Target, an ArsR family DNA-binding transcriptional regulator from Alphaproteobacteria: MQTDMSSETGILQQADAQVVELRAKLFRGLADFSRMSILAALRDGPLSVGEIVGATGLSQSNASNHLRCLSECGLVVGEPDGRFVRYRLSDPRLDELMRLADDLLAGTARGVDSCENFKGTGTV

Starting antibody Fv, with VH and VL each numbered sequentially: VH: EVQLVQSGAEVKKPGESLKISCKGSGYSSRYNALGWVRQMPGKGLEWMGIINLSNSNTRYSPSFQGQVTISADKSITTAYLQWSSLKASDTAMYYCARLGYGEDENGMRLWGQGTLVTVSS VL: DIVMTQTPLSSPVTLGQPASISCRSSQSLVDSLGSVLLSWLQQRPGQPPRLLIYEVSGRASGVPDRFSGSGAGTDFTLKISRVEAEDVGVYYCMQLFDRPLTFGGGTKVEIK

All structures and binding effects below came from computation rather than measurement.

## Variant 1

The edits were N to E at VH position 55 and R to Y at VL position 99. The asparagine had no stable contact; the arginine hydrogen-bonded to the backbone of target G57 and L58 and touched S59. Judged against the starting design, predicted binding improved greatly, and this variant became the parent.

VH E55 met target F33 and hydrogen-bonded to S37. VL Y99 kept the bond to target G57 and lay against L58 and S59. Either the new polar anchor or the ring packing could have helped.

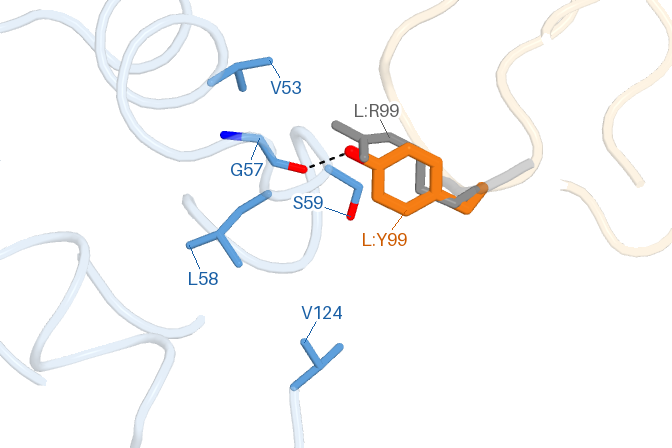
R to Y at VL position 99, old side chain gray and new orange, with target G57, L58 and S59 in blue. The close-ups each come from a single predicted structure, whose polar contacts are dashed; the text goes by what most predictions agree on, which may be fewer bonds.

## Variant 2

The edits were N to Y at VH position 32, R to K at VH 109 and Y to L at VL 99. The asparagine grazed target G54 and A55, the arginine had no lasting contact, and the tyrosine engaged target G57 through S59. Predicted affinity fell sharply.

No reliable pose emerged, so contacts could not explain the loss.

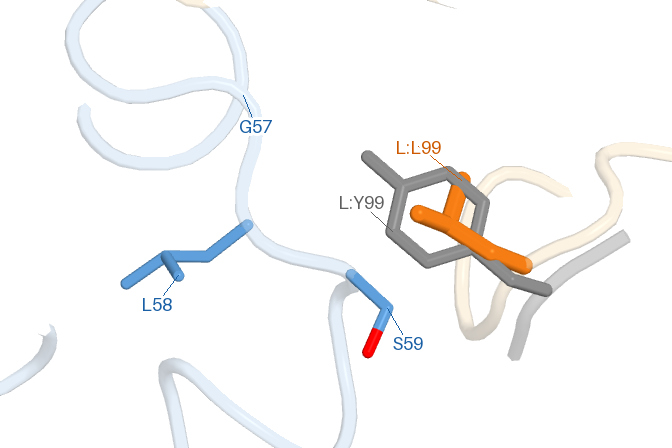
Y to L at VL position 99, overlaid on the parent's pose near target G57, L58 and S59.

## Variant 3

The edits were Y to V at VH position 31 and L to S at VL 37. The tyrosine brushed target E51, G54 and A55; the leucine contacted target V49, G50, V53 and Q60. In modelled binding, this was a step backward.

VH V31 made no stable contact, and VL S37 retained only target Q60. The smaller side chains probably covered too little surface.

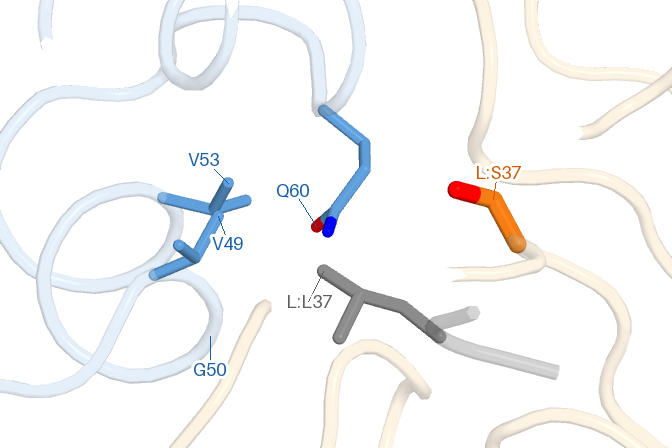
L to S at VL position 37, with target V49, G50, V53 and Q60.

## Variant 4

The edits were G to Y at VH position 100 and G to T at VH 102. The first glycine skimmed target G50, V53 and G54, the second E51. The variant was predicted to bind more tightly and became the parent.

VH Y100 rested on target G54, and VH T102 on target E51. Replacing the glycines plausibly filled space beside this helix and stiffened the loop.

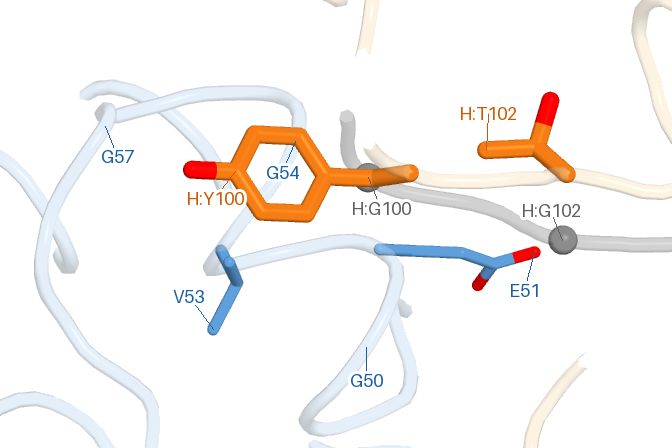
G to Y at VH position 100 and G to T at VH 102, with target G50, E51 and G54.

## Variant 5

The edits were R to D at VH position 59 and D to T at VL 31. The arginine had no steady partner; the aspartate hydrogen-bonded to target Q60 and touched S64. Against the parent, computed binding was greatly diminished.

VL T31 kept the packing but lost the bond, perhaps lacking a carboxylate's reach. VH D59 stayed unengaged, while VH E55 lost target F33 and S37.

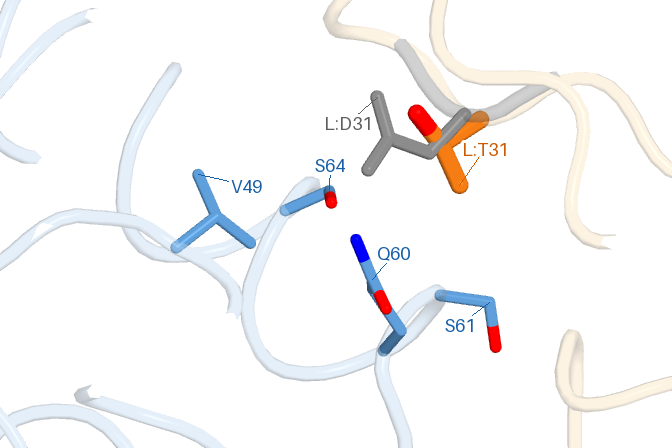
D to T at VL position 31, with target Q60 and S64.

## Variant 6

The edits were E to Q at VH position 55 and D to P at VL 98. The glutamate held target F33 and S37; the aspartate grazed target S59 and S61. Expected affinity went far down.

The complex could not be placed confidently. Glutamine may have accepted a hydrogen bond less well, or proline may have distorted its loop.

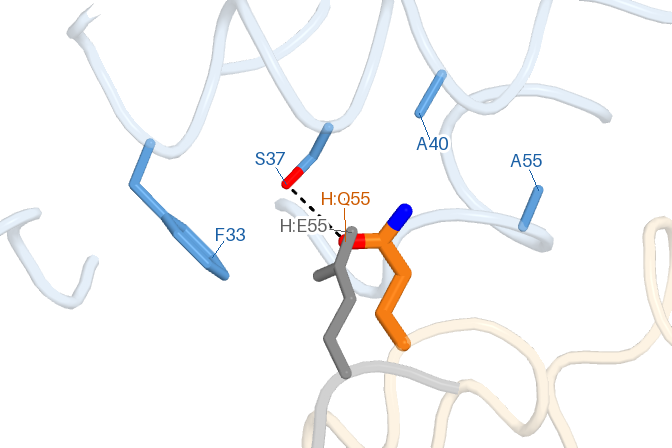
E to Q at VH position 55, with target F33 and S37.

## Variant 7

The VL edits were S to D at position 32, V to T at 36 and L to A at 101. The serine hydrogen-bonded to target S64 and N65 and touched R68, the valine brushed target Q60, and the leucine had no stable contact. For predicted binding, this was a large step backward.

VL D32 gained a salt bridge to target R68, while the other new residues held no contact. The contacts did not explain the decline.

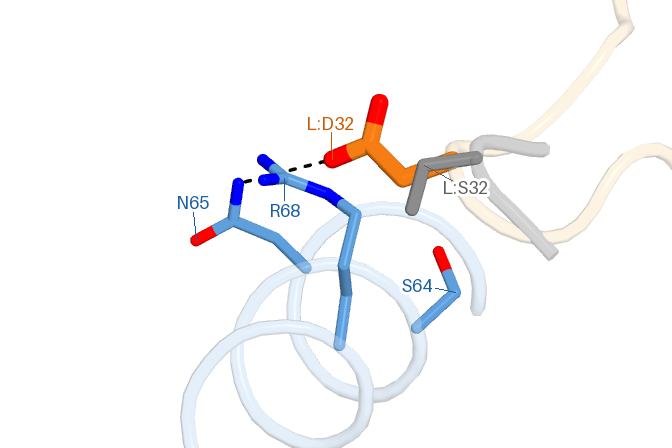
S to D at VL position 32, with target S64, N65 and R68.

## Variant 8

The VL edits were G to I at position 58 and F to P at 97. The glycine skimmed target R83; the phenylalanine lay against target S61 and bonded to it through the backbone. The variant was modelled as much looser than the parent.

VL I58 met target R83. VL P97 kept the backbone bonds but lost the packing, which may have contributed.

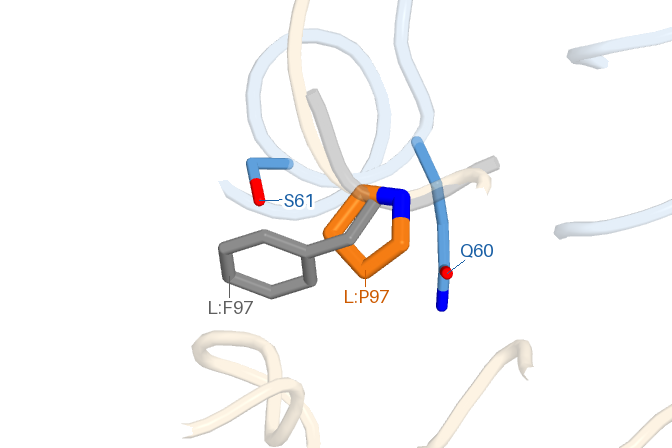
F to P at VL position 97, with target Q60 and S61.

## Variant 9

The VL edits were L to P at position 29 and L to H at 33. The first leucine grazed target Q60; the second sat against target S64, L67, R68 and Y87. Compared with the parent, predicted binding weakened greatly.

VL H33 hydrogen-bonded to target S64 and Y87 but left L67 and R68, and VL P29 lost contact. VH R30 also lost its bonds to the target backbone. The new polar contacts apparently could not compensate.

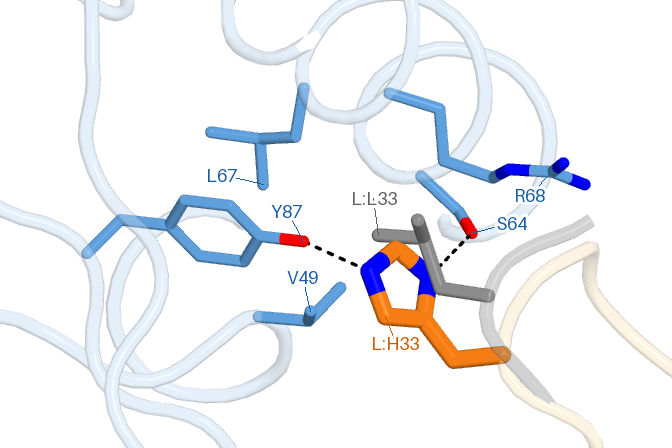
L to H at VL position 33, with target S64, L67, R68 and Y87.

## Variant 10

The edits were N to G at VH position 32 and D to A at VL 31. The asparagine shared a backbone hydrogen bond with target G54; the aspartate bonded to target Q60. Computed affinity dropped steeply.

No dependable pose was found. Glycine may have loosened its loop, and alanine's side chain could not supply the aspartate's bond.

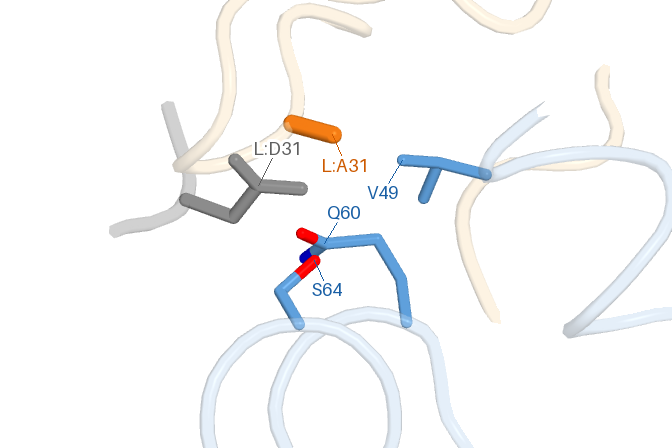
D to A at VL position 31, with target V49, Q60 and S64.

## Variant 11

The edits were N to K at VH position 32, L to I at VH 34 and E to D at VL 55. The asparagine's backbone bonded to target G54, the leucine lacked a steady contact, and the glutamate touched target F84. Predicted binding improved, making this the parent.

VH K32 formed backbone bonds with both target G54 and A55. VH I34 stayed unengaged, and VL D55 only brushed target R83 and F84. A better-seated VH loop was a plausible cause, though no edit was isolated.

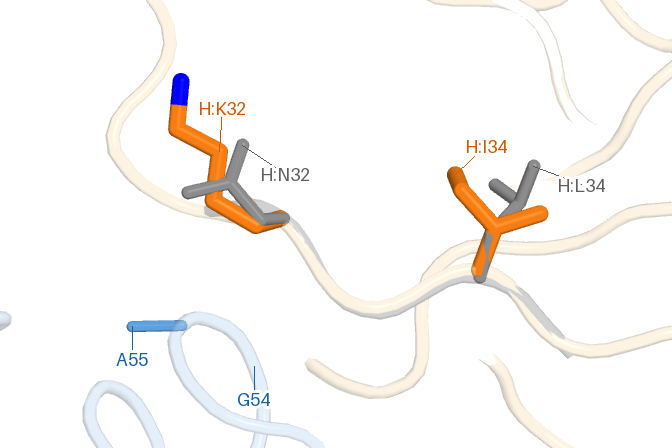
N to K at VH position 32 and L to I at VH 34, with target G54 and A55.

## Variant 12

The VH edits were Y to A at position 31 and K to Y at 32. The tyrosine covered target L47, E51, G54 and A55; the lysine's backbone bonded to the latter two. The variant was expected to bind more loosely than the parent.

Both new residues only grazed the target, suggesting that lost ring packing and backbone pairing mattered.

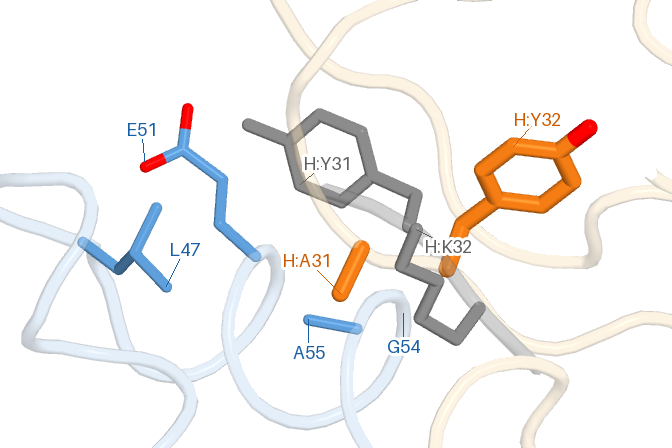
Y to A at VH position 31 and K to Y at VH 32, with target L47, E51, G54 and A55.

## Variant 13

The edits were K to N at VH position 32, Y to F at VH 100 and S to G at VL 32. The lysine bonded to target G54 and A55, the tyrosine touched target G50 and E51, and the serine bonded to target S64 and N65. Judged against the parent, modelled binding was much reduced.

VH F100 preserved the packing, but VH N32 lost target A55, and VL G32 made only a backbone bond to target R68. The missing hydrogen bonds seemed the likelier cause.

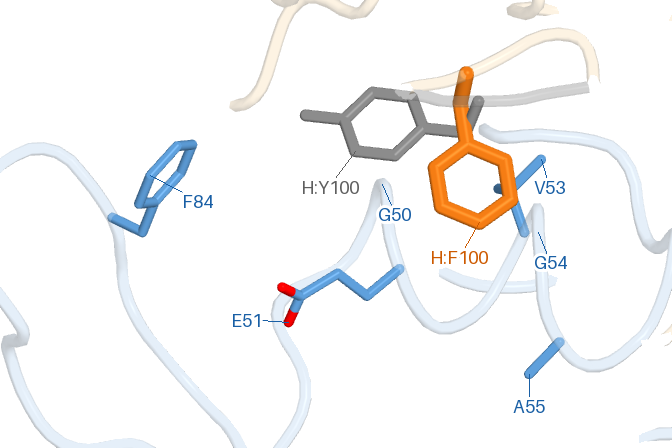
Y to F at VH position 100, with target G50, E51 and G54.

## Variant 14

The edits were R to G at VH position 30 and L to E at VL 96. The arginine hydrogen-bonded to the backbone of target A41, D44 and G45; the leucine shared a backbone bond with target Q60. Predicted affinity was sharply down.

Both replacements lost those bonds, and VH E55 disengaged. Arginine had probably suited the exposed carbonyls at the end of a target helix.

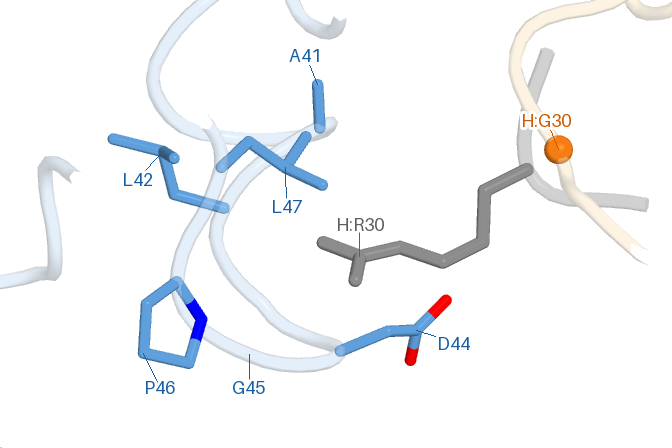
R to G at VH position 30, with target A41, D44, G45 and L47.

## Variant 15

The edits were Y to L at VH position 100, D to N at VL 55 and G to A at VL 58. The tyrosine rested on target G50 and E51; both VL residues skimmed target R83, and the aspartate also F84. In computed binding, this was a major setback.

VH L100 shifted to target V53 and G57, VL N55 met target F84, and VL A58 stayed marginal. VH R30 and Y31 lost contacts, suggesting that their loop had been unsettled.

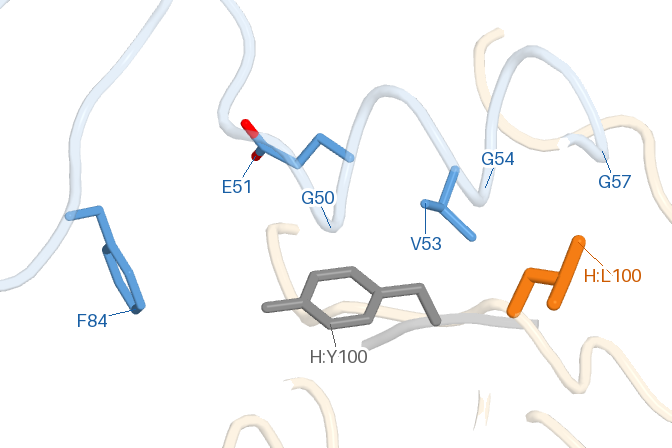
Y to L at VH position 100, with target G50, E51, V53 and G57.

## Variant 16

The VL edits were F to M at position 97 and Y to R at 99. The phenylalanine engaged target Q60 and S61, the tyrosine target G57 and S59. The variant was predicted to bind far more loosely than the parent.

VL M97 lost the backbone bond to target Q60, and VL R99 exchanged target S59 for L58. The aromatic rings may have helped seat this loop.

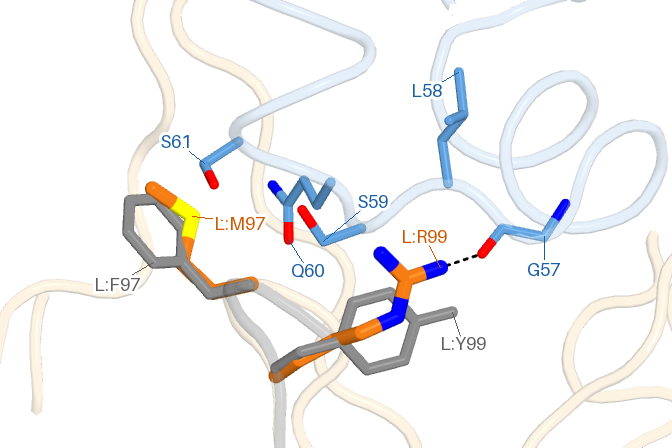
F to M at VL position 97 and Y to R at VL 99, with target G57 through S61.

## Overall design

Variant 11 was the best, with predicted binding far above the start. It carried the edits of variants 1, 4 and 11: VH K32, I34, E55, Y100 and T102, and VL D55 and Y99.

Final sequence: VH: EVQLVQSGAEVKKPGESLKISCKGSGYSSRYKAIGWVRQMPGKGLEWMGIINLSESNTRYSPSFQGQVTISADKSITTAYLQWSSLKASDTAMYYCARLYYTEDENGMRLWGQGTLVTVSS VL: DIVMTQTPLSSPVTLGQPASISCRSSQSLVDSLGSVLLSWLQQRPGQPPRLLIYDVSGRASGVPDRFSGSGAGTDFTLKISRVEAEDVGVYYCMQLFDYPLTFGGGTKVEIK

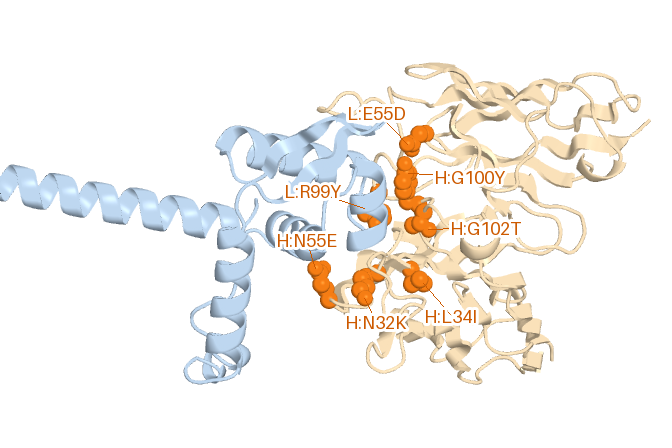
The final complex, target pale blue and binder pale orange, with side chains changed from the start as orange spheres.

In VH, the predictions favored arginine at 30 for the target backbone around A41 to G45, tyrosines at 31 and 100 against the helix bearing target E51, and glutamate at 55 for target F33 and S37. Lysine at VH 32 accompanied the fullest backbone pairing with target G54 and A55.

In VL, they favored aspartate at 31 and serine at 32 for hydrogen bonds to target Q60, S64 and N65, leucines at 33 and 37 for packing, and aromatics at 97 and 99 along target G57 to S61.

They disfavored variants that trimmed these side chains, put proline into the VL loops, or made their leucines polar, even when a new hydrogen bond appeared. Because edits always came in groups, each single-position preference remained an inference.